Mutations in a minibinder designed against a Bacteroidaceae FkbM family methyltransferase

Target methyltransferase: MEKIEKCYRVLTMEQDLRSPHHYLDSIEEVKGKTFVDVGSAEGFTSLEVIEKASHIYLFEQDTLWIEALNATFEPWKDKVSIIPKYVSNNNSEQEITLDTFFQDKDKKQLFIKMDIEGAERYALQGSKNLFENCNLQFAICTYHGNDNIVVPNILREYGCKFTEQFGFFRHQLRSVVARGSSKSL

Starting 66-residue minibinder: MATRKERRNRRINAGMAQFIARAIRRNRPDLSEEEQIEKFRRLFERVKEGVEKGDFSVMGEIHREA

In silico complex, binder last:
């Protein structure tokens, strides 16, 4: 009981809610939008917004995670699409660009979350048309490798408006998530 | 060393604890803290039991109840 009380209090504390590794300030940010979850893994951001989003695309290639995702989202199967492909800068049997994926889909209002452990730069390269020409919001992990430099540079090249959330890592402040919108939004 | 399944399950449990706690705080601010904690305990125990059995449908059930 004491461990459960402490756990609950920690998880609901404002300090925990202000973690730099958060992708949304409120689930209302995705209301009526198509939510794109790149590198979904457990899919909890998508689960959190499922009642607000109009549709959700989850991109996850690992079969172990896909098993859990299918079971998790079964009650919402009419509005959730689980895509067993790796989002990157090329198209192949196992990889797809978001530009190609959305050629034949509704892209009027997108919210794109990316957390693919250092491959965000390649996903962004494959999303140039979306980021330059469509109305979208985004939350992109900048924590891995030199993504703290590479990802913001790509976003600036695409004309995006964004801010960065910083965390303390190895005694230095480091960008963890870049959040913003496309130029046209 | 933990297996891939064990690491997945631990990550699911940790994420669901956060999900449940935040949902209760958001949806049931009318409850006392003690009542919120008891609701959290009940729902999180169900997640842990479901995940241990390989039953991930518990996530959708918990979403509705939190």
């Amino acid at each position: 009981m004491e461990k459960i009380e402490k756990c609950y209090r920690v998880l609901t504390m404002e300090q925990d809610l202000r973690s730099p590794h958060h992708y949304l300030d409120s689930i209302e940010e995705v209301k009526g939008k198509t939510f794109v979850d790149v590198g979904s893994a457990e899919g909890f951001t998508s689960l959190e917004v499922i009642e607000k989003a109009s549709h959700i695309y989850l991109f996850e290639q690992d079969t172990l995670w896909i098993e859990a995702l299918n079971a998790t989202f079964e009650p919402w199967k009419d509005k959730v699409s689980i895509i067993p492909k790796y989002v990157s800068n090329n198209n192949s049997e196992q990889e797809i660009t978001l530009d190609t994926f959305f050629q034949d889909k509704d892209k009027k209002q997108l919210f794109i979350k990316m957390d693919i452990e250092g491959a965000e730069r390649y996903a962004l390269q494959g999303s140039k048309n979306l980021f330059e020409n469509c109305n979208l919001q985004f939350a992109i992990c900048t924590y891995h490798g030199n993504d703290n430099i590479v990802v913001p540079n790509i976003l600036r090249e695409y004309g995006c408006k964004f801010t960065e959330q910083f965390g303390f890592f190895r005694h230095q402040l480091r960008s963890v998530v870049a959040r913003g919108s496309s130029k046209s939004l | 060393m933990a297996t891939r399944k064990e690491r997945r399950n631990r990550r699911i449990n940790a994420g669901m604890a956060q999900f449940i706690a935040r949902a209760i705080r958001r949806n049931r601010p009318d409850l006392s803290e003690e009542e919120q904690i008891e609701k959290f305990r009940r729902l999180f125990e169900r997640v842990k039991e479901g995940v241990e059995k390989g039953d991930f449908s518990v996530m959708g059930e918990i979403h509705r109840e939190a």

The site was mostly helical. Binder helix 1 ran from target D62, L64 and W65, across F44 and L47, to T12 and D16. Helix 2 covered target I4, C7, Y8 and L11, and helix 3 reached target A68, T72 and W76. All structures and outcomes here were computed, and none was tested experimentally. Each mutant was made from the parent, the best design up to that point, and its mutations were carried forward only where stated.

1. G15E and S57D placed acids where binder G15 had grazed target F44 and binder S57 had grazed target A71. According to the structural model, the pair greatly decreased binding. The mutant could not be placed reliably, so its contacts offered no explanation. A carboxylate may have been poorly suited to the space beside the target's F44 ring.

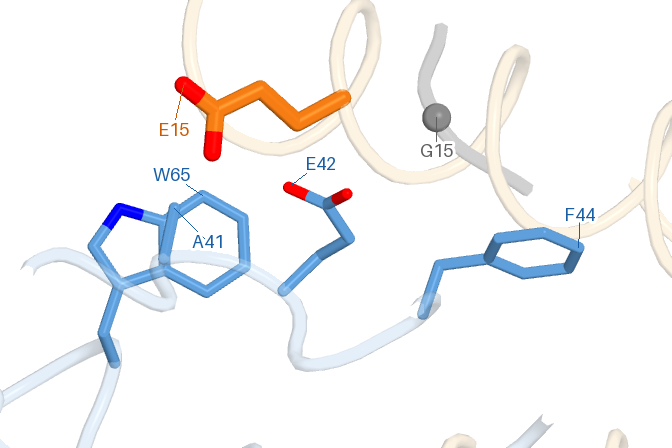
Binder G15E near target A41, E42, F44 and W65, with the old residue in gray, the new one in orange and target residues in blue. These views use one predicted model apiece and draw its polar contacts as dashes; the text goes by what most predictions agree on, which may be fewer bonds.

2. Q18L, R22Q and F40Y were combined. Binder Q18 had touched target L11, R22 had formed a salt bridge and backbone hydrogen bond with target D16 while touching L17, and F40 had covered target I4, C7, Y8 and L11. Swapped into the parent, these mutations impaired predicted binding. L18 still met target L11, Q22 reached only target Q15, and Y40 lost target C7. Removal of the salt bridge or a hydroxyl in a nonpolar patch could each have contributed.

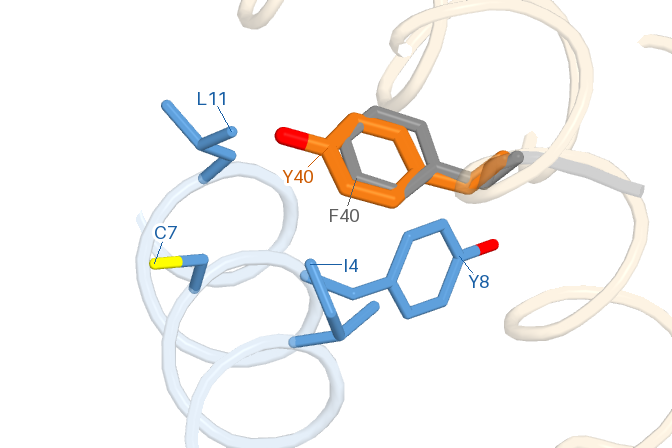
Binder F40Y with target I4, C7, Y8 and L11.

3. The R4M, M16R, E33K mutant altered charge at each position. Binder R4 had paired with target D62 and touched L64, M16 had rested on target F44, and E33 had paired with target R9. The mutant was predicted to be much the weaker binder. M4 retained only target L64, R16 left target F44 to hydrogen-bond with the A71 backbone, and K33 merely brushed target Y8. New binder contacts with target F44 and A71 apparently did not make up for the broken salt bridges.

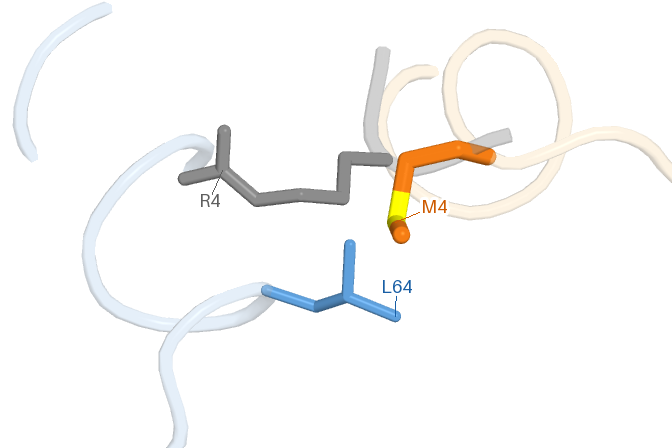
Binder R4M beside target L64, with the parent superimposed on the mutant's pose.

4. R22F and R26Q removed the binder arginine paired with target D16 and another that lay at the fringe of target I27 and E48. In the model, the mutations decreased binding. F22 only skimmed target Q15, as Q26 did target I27, although binder R25 took up a salt bridge with target D16. Together with mutant 2, this suggested a preference for arginine at position 22, though neither mutant isolated it.

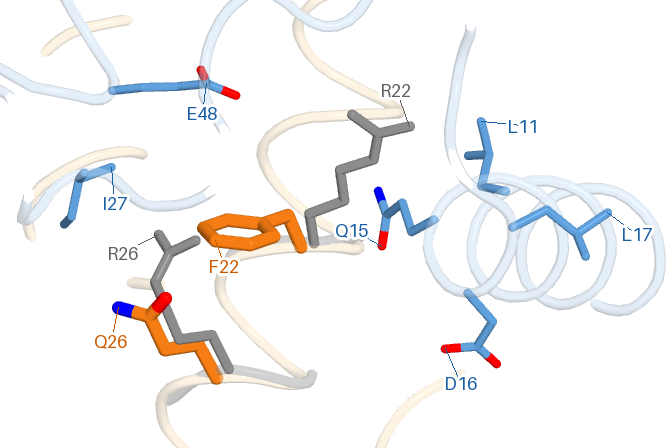
Binder R22F and R26Q with target L11, Q15, D16, L17, I27 and E48.

5. R11N, I37D and R41V were introduced together. Binder R11 had paired with target E42 and leaned on W65, I37 had lain against target E5 and Y8, and R41 against target M1 and I4. Placed in the parent, the mutations severely impaired predicted binding. No dependable complex emerged. Loss of the salt bridge and an acid placed beside target E5 were plausible causes.

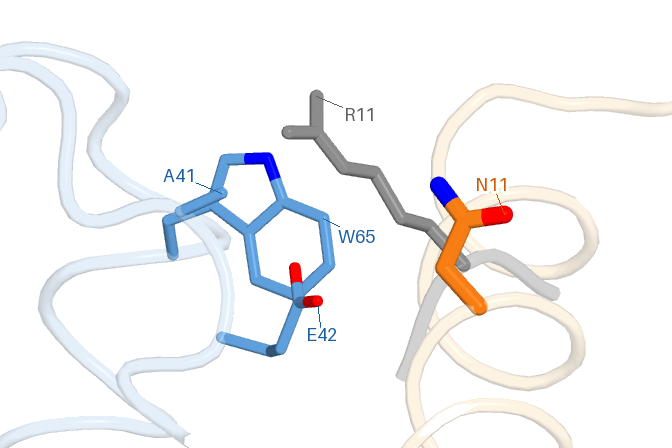
Binder R11N near target A41, E42 and W65.

6. The F56W, H63M mutant changed binder helix 3. F56 had touched target A68, while H63 had hydrogen-bonded to the target L47 backbone and nestled among L47, I50, E51 and W76. The mutant was the weaker binder in the prediction. W56 added a hydrogen bond to target E67, but M63 kept only nonpolar contact with target L47 and W76. The pose shifted, detaching binder R4 and K5 from the target, and these losses probably outweighed the gains.

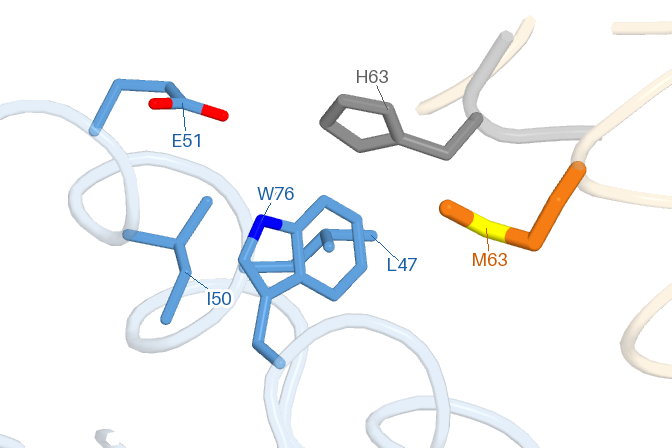
Binder H63M among target L47, I50, E51 and W76.

7. R8I, E33P and F40V affected helices 1 and 2. Binder R8 had engaged target L64, W65 and E67, E33 had paired with target R9, and F40 had covered the patch around target Y8. The model indicated a large decrease in binding. It gave no trustworthy pose, leaving lost salt bridges, a proline within a helix and an undersized valine all as possible reasons.

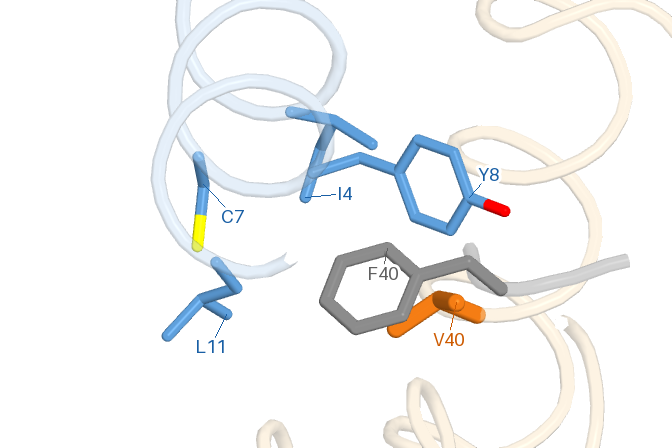
Binder F40V with target I4, C7, Y8 and L11, the mutant superimposed on the parent's pose.

8. M59F and G60L enlarged neighbouring binder residues. M59 had touched target T72, and G60 had scarcely reached target T72 and W76. Swapped into the parent, the pair greatly boosted predicted binding, and both were carried forward. F59 settled against target W65 and A68, and L60 against target L47, P75 and W76. The binder shifted, with R8 replacing R4 as the partner of target D62. Burial of more nonpolar surface was the likely benefit, although the share of each mutation was unresolved.

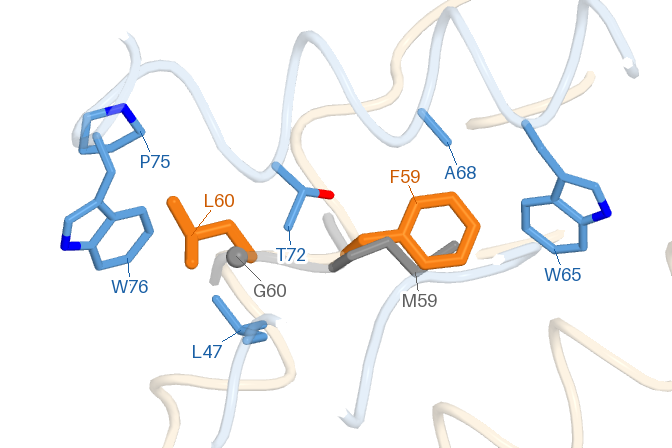
Binder M59F and G60L with target L47, W65, A68, T72, P75 and W76.

9. The F40L, L60I, H63W mutant was built from this new parent. There, binder F40 had covered target I4, C7, Y8 and L11, L60 had met target L47, P75 and W76, and H63 had touched target F44 and L47 and hydrogen-bonded to E48. Predicted binding was neither appreciably stronger nor weaker. L40 kept target I4 and Y8, I60 met target T72 and W76, and W63 lay on target F44, L47 and E48. New polar contacts, including binder R22 with target E48, may have offset the losses.

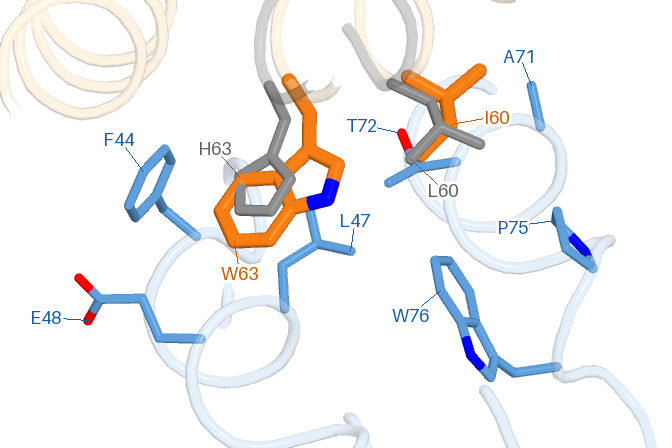
Binder L60I and H63W with target F44, L47, E48, A71, T72, P75 and W76.

10. R26E and I37E put glutamates where binder R26 had formed a salt bridge with target E48 and I37 had rested on target E5 and Y8. According to the model, they sharply decreased binding. E26 made no lasting target contact, and E37 sat close to the like charge of target E5. A broken ion pair and added repulsion were the likely causes, consistent with the I37D-containing mutant 5.

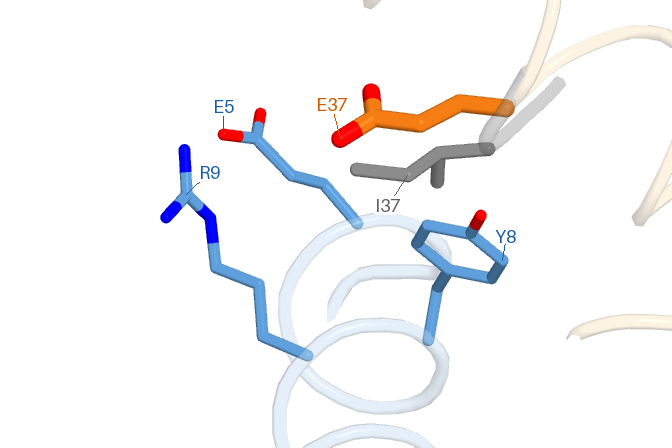
Binder I37E beside target E5, Y8 and R9, with the parent superimposed on the mutant's pose.

11. I12L and F56Q changed binder residues that had both touched target L64, with F56 also covering target E67 and A68. Introduced into the parent, they strongly impaired computed binding. The pose was too uncertain to interpret. Exchanging an aromatic ring for an amide may have cost nonpolar packing, but an effect of I12L could not be excluded.

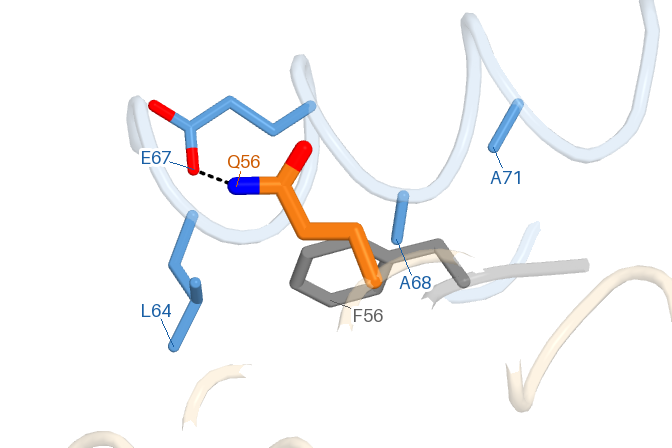
Binder F56Q near target L64, E67, A68 and A71.

12. The R25S, R41K, L60V mutant shortened each side chain. Binder R25 had touched target T12 and hydrogen-bonded to the Q15 backbone, R41 had paired with target E2, and L60 had met target L47, P75 and W76. It was modelled as a far weaker binder than the parent. K41 found a salt bridge with target E5, but S25 made only glancing contacts and V60 reached only target T72. Binder F40 also lost target C7 and L11. Serine and valine were probably too short for their positions.

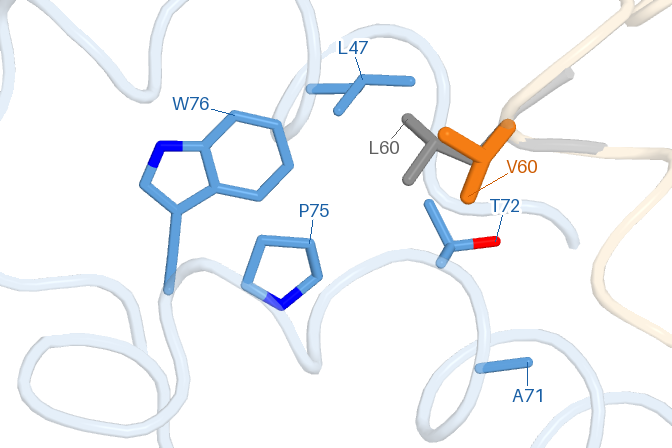
Binder L60V with target L47, A71, T72, P75 and W76.

13. R11K and L60F replaced a binder arginine that by then only grazed target W65 and E117, and the leucine lying on target L47, P75 and W76. In the model, the pair greatly decreased binding. K11 rested on target W65, F60 retained only target W76, and the pose shifted, separating binder I12 from target L64. The rigid ring may have fitted the space less well than leucine.

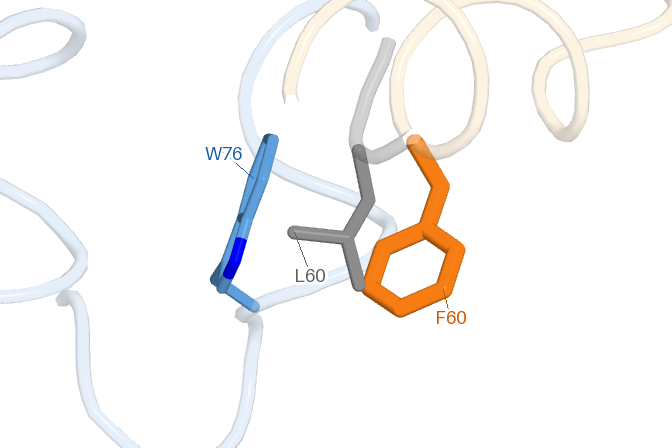
Binder L60F beside target W76, with the parent superimposed on the mutant's pose.

14. I37M, at the binder position facing target E5 and Y8, was combined with the same L60F mutation beside target W76. Swapped into the parent, they severely impaired predicted binding. M37 additionally reached target R9, while binder E33 lost its packing against that residue and binder F40 lost target C7. F60 touched target T72, P75 and W76 but again missed L47. The recurrence pointed toward phenylalanine as a poor fit here, although L60F was never tested alone.

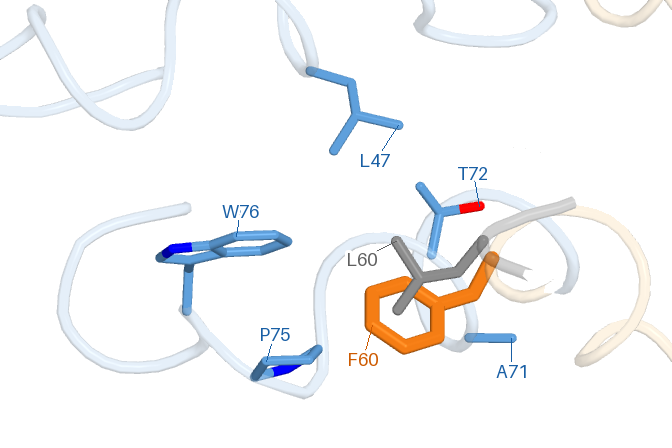
Binder L60F with target L47, A71, T72, P75 and W76.

15. The G15L, Q36K, I37V mutant altered helices 1 and 2. Binder G15 had hardly reached target E42 and W65, Q36 had hydrogen-bonded to target Y8, and I37 had touched target E5 and Y8. The mutant was predicted to be the stronger binder, and all its mutations were kept. L15 contacted target E42, F44, L47 and T72, K36 lay on target Y8 without the hydrogen bond, and V37 preserved the isoleucine's contacts. The pose shifted, bringing binder R4 to target T63, L64 and E67. Leucine filling a largely nonpolar gap was a plausible explanation, compatible with the glutamate in mutant 1, but its effect was not isolated.

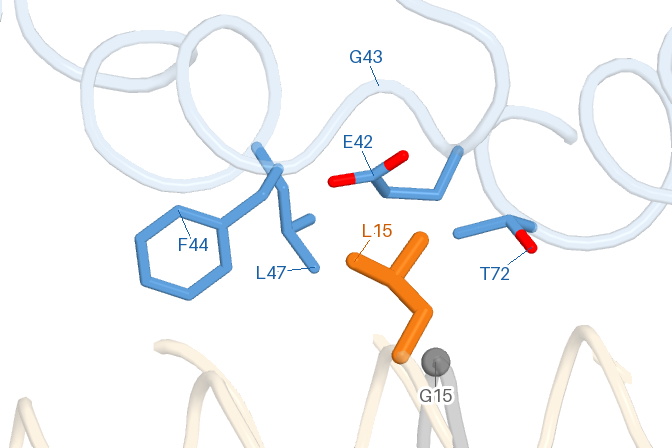
Binder G15L with target E42, G43, F44, L47 and T72, the parent superimposed on the mutant's pose.

Mutant 15 was the best design overall, carrying G15L, Q36K, I37V, M59F and G60L. Its interface was modelled with confidence, and its predicted binding was far better than that of the starting design.

Final minibinder: MATRKERRNRRINALMAQFIARAIRRNRPDLSEEEKVEKFRRLFERVKEGVEKGDFSVFLEIHREA

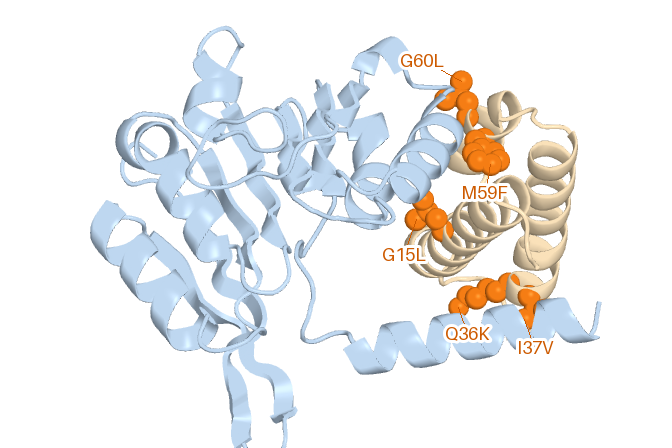
The final complex, with the target in pale blue, the binder in pale orange and side chains that differ from the start as orange spheres.

Because mutations always came in groups, preferences at single positions remained inferences. The predictions favored nonpolar coverage of target F44, L47, T72, P75 and W76, supplied by leucines at binder positions 15 and 60 together with F19, F59 and H63. Binder I12 and F56 extended this surface to target A71. The patch around target Y8 suited phenylalanine at binder position 40 and isoleucine or valine at 37, while F40L, L60I and H63W were tolerated as a set. Around these patches, the favored design set binder arginines against target acids: R4 with E67, R11 with D62, R22 and R26 with E48, R25 with D16, and R64 with E51. The predictions disfavored combinations that put acids at binder positions 15, 26 or 37, replaced the interface arginines of helix 1, substituted F56, or placed valine or tyrosine at 40, or valine or phenylalanine at 60.